# Designing a minibinder against the Brucella head decoration protein

Target, the head decoration protein from Brucella: MPELIMTPRDEAFLLTEANGFRSRDTITLKQSVSPYLPGSVVALVTGKYELATATNLDDGDEGLAGDLAIVARYTDAIAGDADAAAITGDAEVKDSELVLDGSIDIDDVVPLLAAKGIKVRGTV

Starting binder: GFIIEVRYLEINKKGNIIGKQESITFTIPGVESIIALLYYLQDEYDLDLDLENLSEEEEAEMLHDVLWFNIENLRDQGFLVTEIRLTQVN

Structure prediction before any mutation:
């Protein structure tokens, strides 16, 4: 066996989701030098999602705003943009399992996720 | 033996990403198969694993669980592991 690659468990952040996969879409993740992980909070920028940051969520005097999604599984986009399954609404997720950029905090994303029907819960 | 590459992101005290992906590599010499590696890890970490009659798929899943569980303390040290790569070498 030449190589075995082990990545974080899929969907560890997910507590519940709506029936019929209403909570999910396939999204395009922008090429990145680092992989996207299960639980990565990503923001829509010009038709593609990338890790949400204070910069790409900046809405001036309005604070932070944006269309957020949560990546469902490990996704390597180093060679180029990658399509991936993501939670886009109507779900409950564990706050401790979300993966955030260091420019933002969990409190910054909670209201933006709630606007999509994604409820962030504390440790159960 | 095996070469183990652990890829990780640096995180701050809140657990949020502050750096680029980096890696470290180390070797476990003298171990010739996945099942032998599982016995080595069982002894090294004093684990109670059910290692009899595993398929190749079951060996890989068990190894995933064992390695991933034992590296979770790296978050407390400021590292979020993104990937572990295992290569068998002669």

All structures and binding effects here are computed, not measured.

## Round 1: L9F/I17E/L80F/I84V

Binder Leu9 grazes target Ser34 and Leu37, and Leu80 packs on Leu37. Ile17 and Ile84 contact target Val99 and Met6, respectively, and both make backbone hydrogen bonds. Incorporating these substitutions is predicted to reduce affinity sharply. No reliable pose emerges. Putting a charge beside hydrophobic Val99 is one plausible cause.

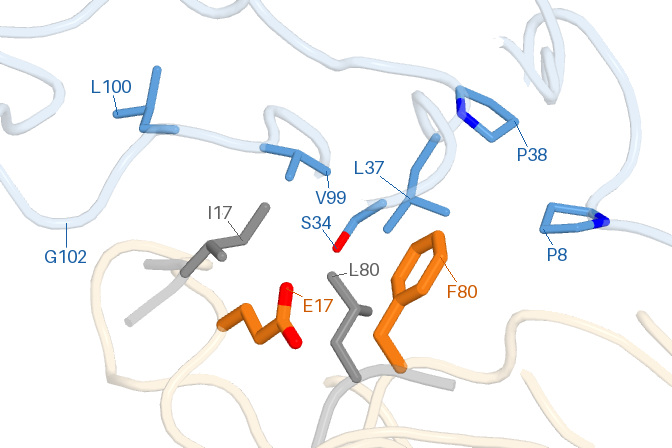
I17E and L80F near target Leu37, Val99, Leu100 and Gly102, with old side chains gray, new ones orange and target residues blue. The close-ups each come from a single predicted structure, whose polar contacts are dashed; only those that persist from model to model count as bonds in the text.

## Round 2: D65Y/T82I/I84W/T87K

Binder Asp65 forms a salt bridge with target Arg9, Thr82 rests on Pro35 and Leu37, Ile84 contacts Met6, and Thr87 brushes Pro2 and Glu3. Predicted affinity goes down. Ile82 additionally reaches target Tyr74, but Tyr65 and Lys87 make no lasting contact, and Trp84 keeps only its backbone bond. The lost salt bridge and Met6 packing probably outweigh the gain.

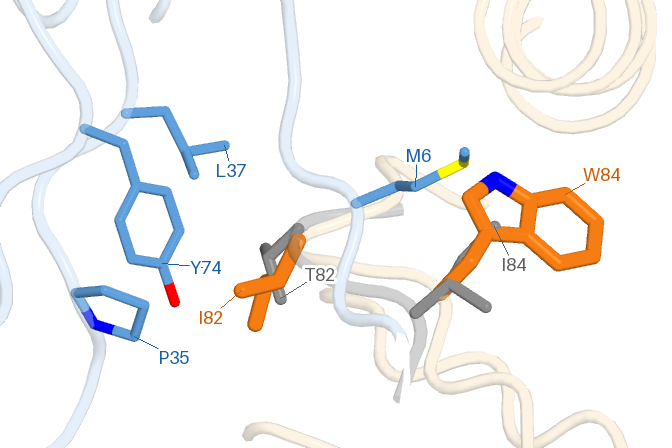
T82I and I84W with target Met6, Pro35, Leu37 and Tyr74.

## Round 3: A60Q/E61S/T82P/E83Q

Binder Ala60 has no steady partner, Glu61 pairs with target Arg9, Thr82 touches Pro35 and Leu37, and Glu83 packs on Ile5 and hydrogen-bonds to Tyr74. The incumbent has a large predicted binding advantage. The variant cannot be placed with confidence. Proline lacks a backbone NH and may disrupt the binder's third strand.

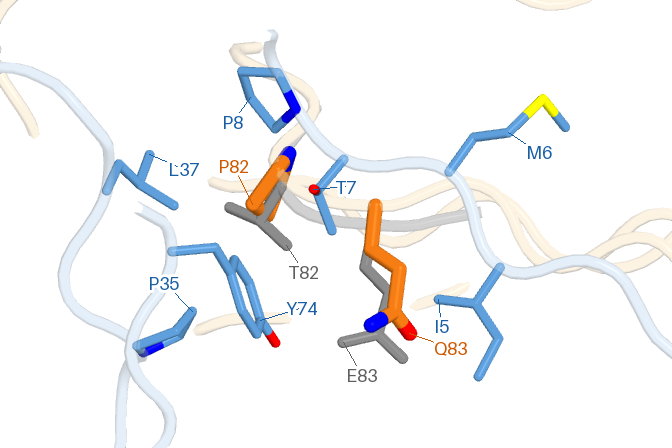
T82P and E83Q near target Ile5, Pro35, Leu37 and Tyr74.

## Round 4: K20L/T82D

Binder Lys20 skims target Ser34, while Thr82 lies against Pro35 and Leu37. Incorporating this pair is expected to weaken binding. Leu20 only grazes target Val33 and Ser34, and Asp82 keeps threonine's partners. A carboxylate probably suits that nonpolar patch poorly.

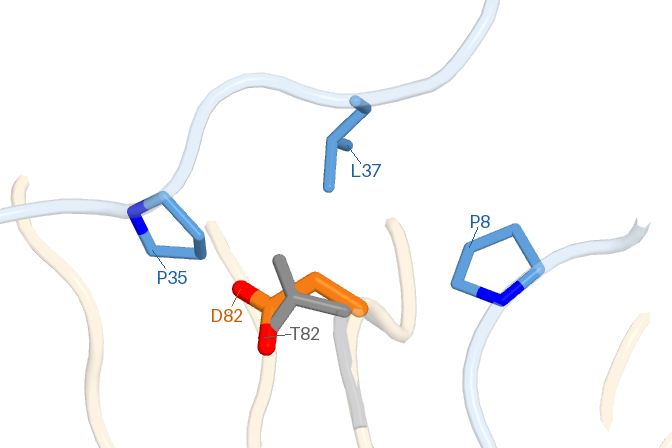
T82D with target Pro8, Pro35 and Leu37.

## Round 5: A60G/E61L/R85K/L86W

Binder Ala60 makes no steady contact, and Glu61 bridges to target Arg9. Arg85 contacts target Glu3 and Ile5, while Leu86 packs and pairs its backbone with Leu4. Predicted affinity falls. Without a dependable pose, the cause is uncertain: glycine may loosen the helix, or tryptophan may crowd the strand pairing.

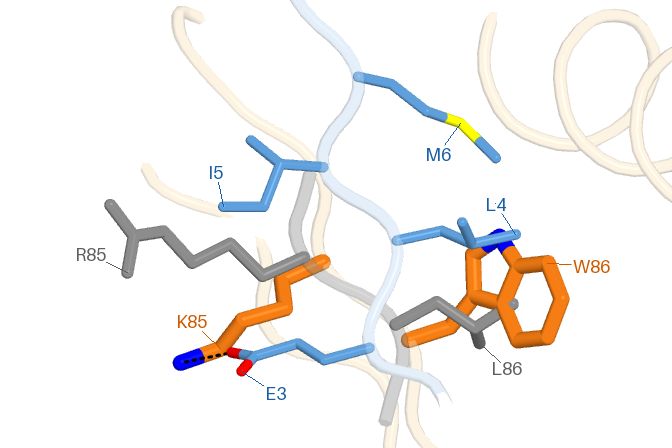
L86W and R85K near target Glu3, Leu4, Ile5 and Met6.

## Round 6: Q21W/W68Y

Binder Gln21 makes a backbone hydrogen bond with target Ser34 and touches Pro35. Trp68 covers target Met6, Thr7 and Pro8. Against the incumbent, predicted binding is roughly a tie, so neither substitution is kept. Trp21 spreads over target Ser34, Pro35 and Ile78 without the hydrogen bond, and Tyr68 holds only Pro8. Gains and losses may cancel.

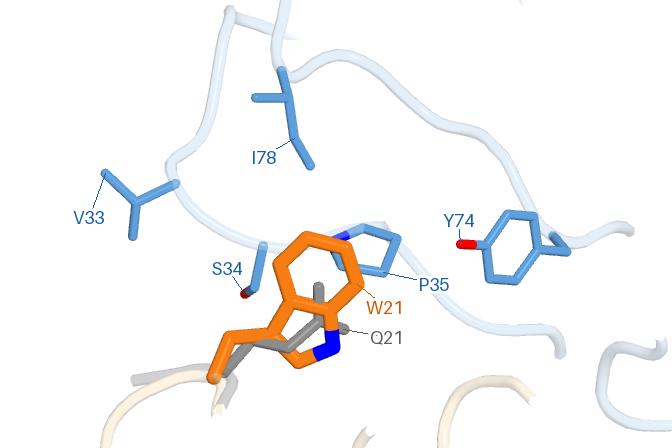
Q21W with target Ser34, Pro35 and Ile78.

## Round 7: D65N/L80I

Binder Asp65 pairs with target Arg9, and Leu80 sits on Leu37. Incorporating D65N/L80I is predicted to reduce affinity. Ile80 retains Leu37, but neutral Asn65 only brushes Arg9, and binder His64 loses that arginine too. Weaker anchoring of Arg9 is the likely cost.

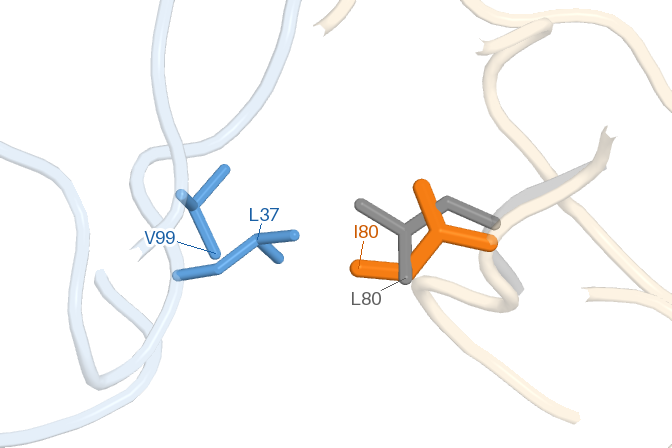
L80I beside target Leu37 and Val99.

## Round 8: L9Y/K14Y

Binder Leu9 lightly touches target Ser34 and Leu37, and Lys14 forms a salt bridge with Asp105. Predicted affinity drops. Tyr9 packs on both of leucine's neighbors and hydrogen-bonds to the backbone of target Pro35, but Tyr14 finds no partner. Losing the charge pair probably costs more than Tyr9 adds.

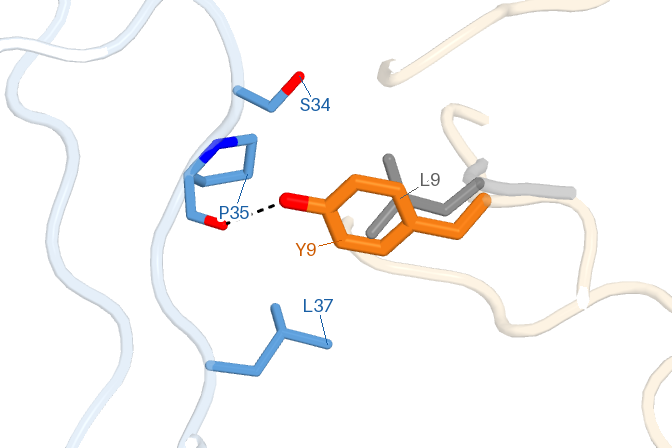
L9Y with target Ser34, Pro35 and Leu37.

## Round 9: Q21L/I24M/W68M/N73D

Binder Gln21 contacts target Ser34 and Pro35, and Trp68 spans Met6 to Pro8. Ile24 and Asn73 have no steady partners. Variant and incumbent are about level in predicted binding, and the incumbent stays. Leu21 keeps Pro35, Met68 retains all of tryptophan's partners, and Met24 and Asp73 remain unengaged. Position 68 apparently needs no aromatic ring.

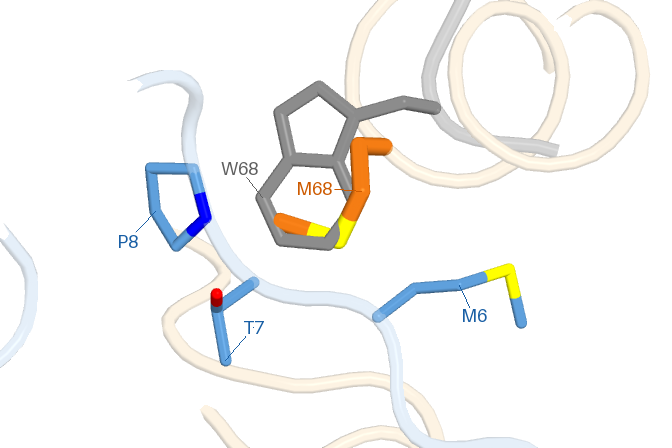
W68M against target Met6, Thr7 and Pro8.

## Round 10: H64W/I84V

Binder His64 packs on target Met6 and Arg9, hydrogen-bonding to Arg9 and the Thr7 backbone. Ile84 packs and pairs with Met6. Incorporating these substitutions should leave predicted affinity about unchanged, so they are not kept. Only the hydrogen bond to Arg9 disappears. Val84 preserves isoleucine's contacts, which suggests it was not the main problem in round 1.

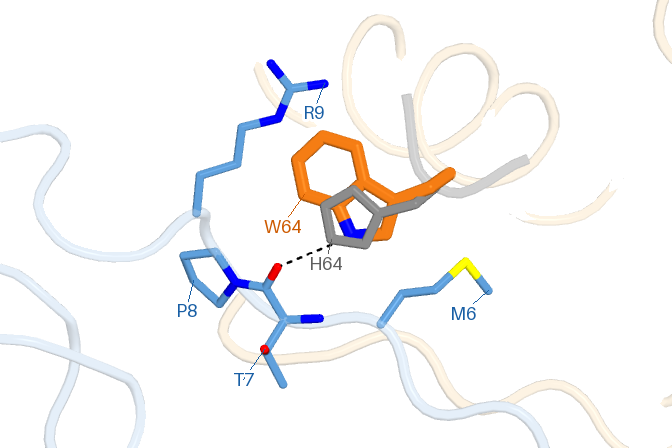
H64W with target Met6, Thr7 and Arg9.

## Round 11: K14Y/L63I/I84L/R85T

Binder Lys14 and Arg85 form salt bridges with target Asp105 and Glu3, respectively. Leu63 grazes target Leu4 and Met6, and Ile84 contacts Met6. Predicted affinity goes down. The pose is too uncertain to read, but removing both positive charges is a reasonable suspect.

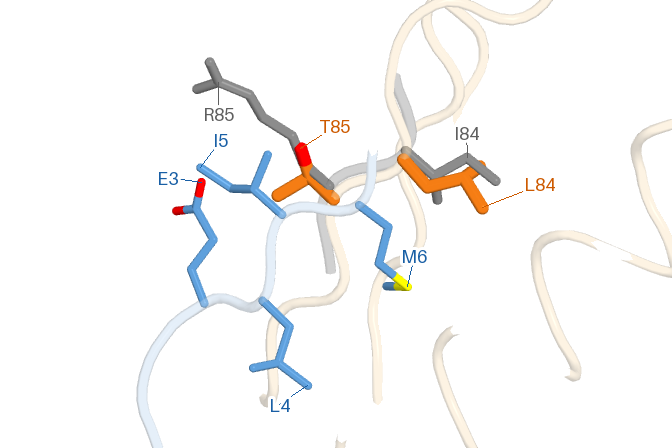
I84L and R85T near target Glu3, Ile5 and Met6.

## Round 12: A60M/H64K/W68Y/E83Q

Binder Ala60 is unengaged, His64 and Trp68 share the target stretch from Met6 to Arg9, and Glu83 contacts Ile5 and Tyr74. The predicted binding advantage goes to the variant, which becomes the incumbent.

Met60 reaches target Met1 and Leu4, and Lys64 lies on Leu4 and Met6. Tyr68 packs on target Met6, Pro8 and Arg9 and takes over the hydrogen bond to the Thr7 backbone. Gln83 keeps only Ile5, while binder Arg75 gains a salt bridge to target Glu97 and a hydrogen bond to the Leu98 backbone. Fuller coverage of the nonpolar N-terminus may help, though no single substitution can be credited.

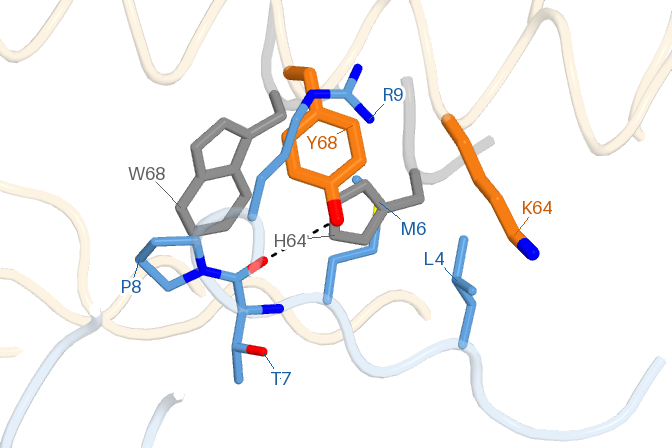
W68Y and H64K along target Leu4, Met6, Thr7, Pro8 and Arg9.

## Round 13: I17L/K20E

Binder Ile17 packs on target Val99 and makes backbone bonds with Leu100 and Gly102. Lys20 brushes target Ser34. Incorporating I17L/K20E is expected to lower affinity. Leu17 keeps those contacts and adds target Leu51, Glu20 touches Val33, and binder Arg75 swaps its hydrogen bond from Leu98 to Ser96. These contacts offer no clear explanation.

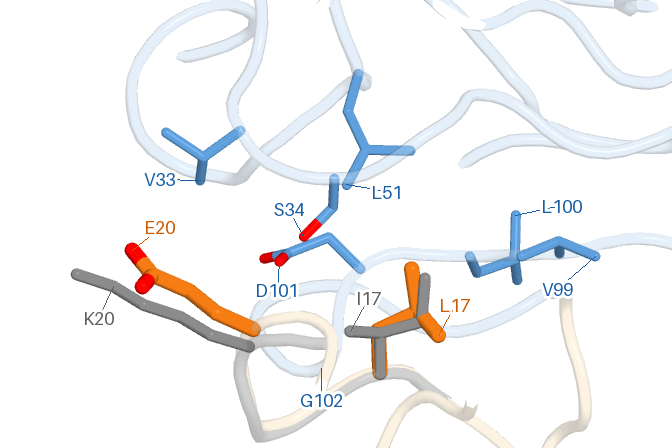
I17L and K20E with target Val33, Leu51, Val99, Leu100 and Gly102.

## Round 14: E32D/K64H

Binder Glu32 has no steady partner, and Lys64 packs on target Leu4 and Met6. Predicted affinity declines. Asp32 stays unengaged. His64 returns to target Thr7 and Arg9 but leaves Leu4, and binder Arg75 loses Glu97 and Leu98. Although binder Glu61 regains its Arg9 salt bridge, the lysine arrangement seems preferable, with the caveat that E32D could contribute.

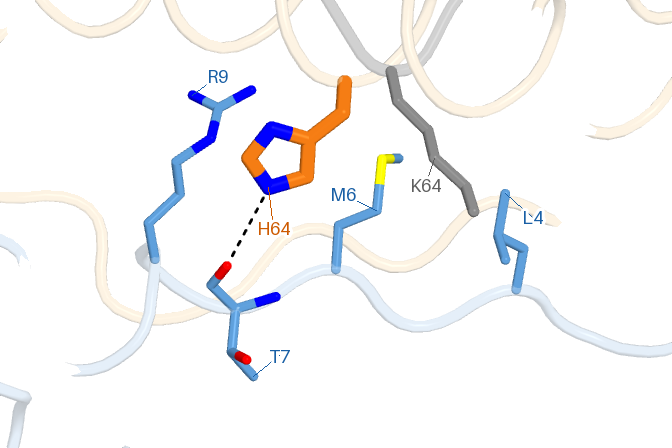
K64H with target Leu4, Met6, Thr7 and Arg9.

## Round 15: I34V/L86I

Binder Ile34 touches target Met1, and Leu86 packs and pairs with Leu4. In predicted binding, the variant beats the incumbent and replaces it. Both new residues keep the same partners, and binder Arg75 adds a hydrogen bond to the backbone of target Ser96. The contacts explain little, though beta-branched isoleucine may stabilize the pairing strand.

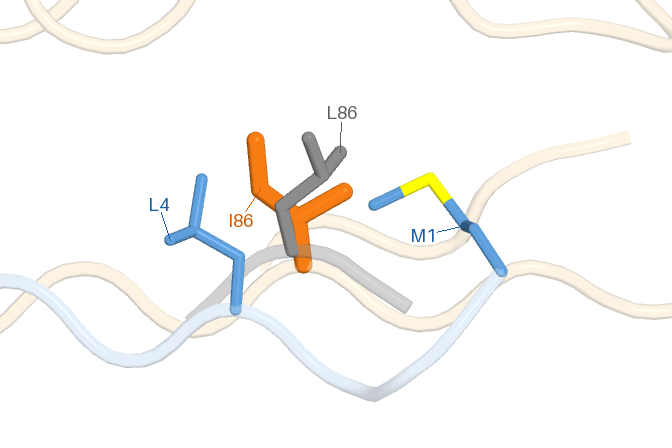
L86I beside target Met1 and Leu4.

## Round 16: L67S/I71M

Binder Leu67 packs on target Met6, while Ile71 has no steady contact. Incorporating L67S/I71M is predicted to boost affinity, and both are kept. Ser67 still touches Met6, Met71 reaches target Met6 and Thr7, and binder Leu63 gains Met1. Binder Tyr68 gives up Thr7 and Pro8, and Arg75 loses Ser96. The smaller serine may make room for methionine to settle around Met6.

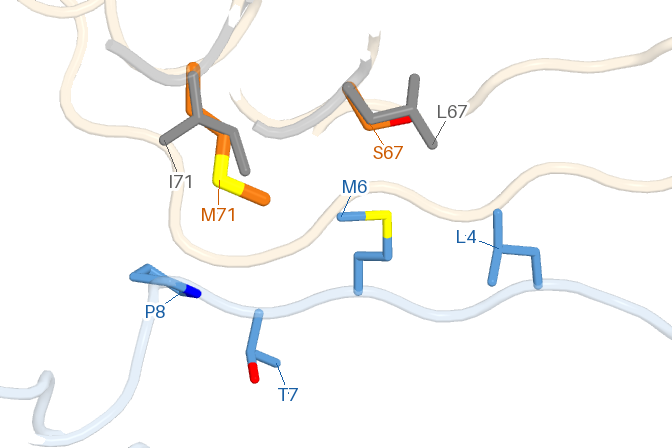
I71M and L67S near target Leu4, Met6, Thr7 and Pro8.

## What this target wants from a binder

The best design carries I34V/A60M/H64K/L67S/W68Y/I71M/E83Q/L86I. Its modelled interface is confident, and its predicted binding is far better than the starting binder's.

Final sequence: GFIIEVRYLEINKKGNIIGKQESITFTIPGVESVIALLYYLQDEYDLDLDLENLSEEEEMEMLKDVSYFNMENLRDQGFLVTQIRITQVN

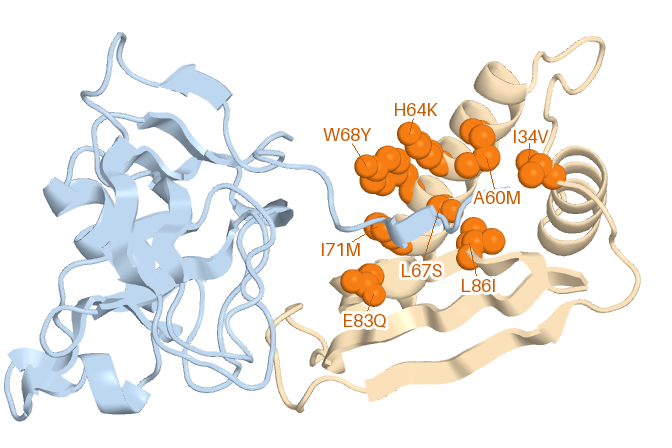
The final complex, with the target pale blue, the binder pale orange and side chains that differ from the start as orange spheres.

The predictions favor gripping the target's N-terminal segment with both a strand and a helix. Binder positions 84 and 86 pair their backbones with target Met6 and Leu4, and they suit aliphatic, beta-branched residues. On the helix, Met60, Leu63, Lys64, Tyr68 and Met71 cover target Met1, Leu4 and Met6 with largely nonpolar surface, alongside a small residue at 67.

Around that core, the predictions favor positive side chains facing target acids: Lys14 at Asp105, Arg75 at Glu97 and Arg85 at Glu3. Binder Ile17 anchors the loop at target Val99 to Gly102, while Leu80 and Thr82 cover Leu37. Salt bridges to target Arg9 seem useful in the starting design but are absent from the final one.

The predictions argue against removing the charge at binder position 14, putting acids at 17 or 82, and placing proline or tryptophan in the pairing strand. Every substitution was tested in combination, so these preferences remain inferences.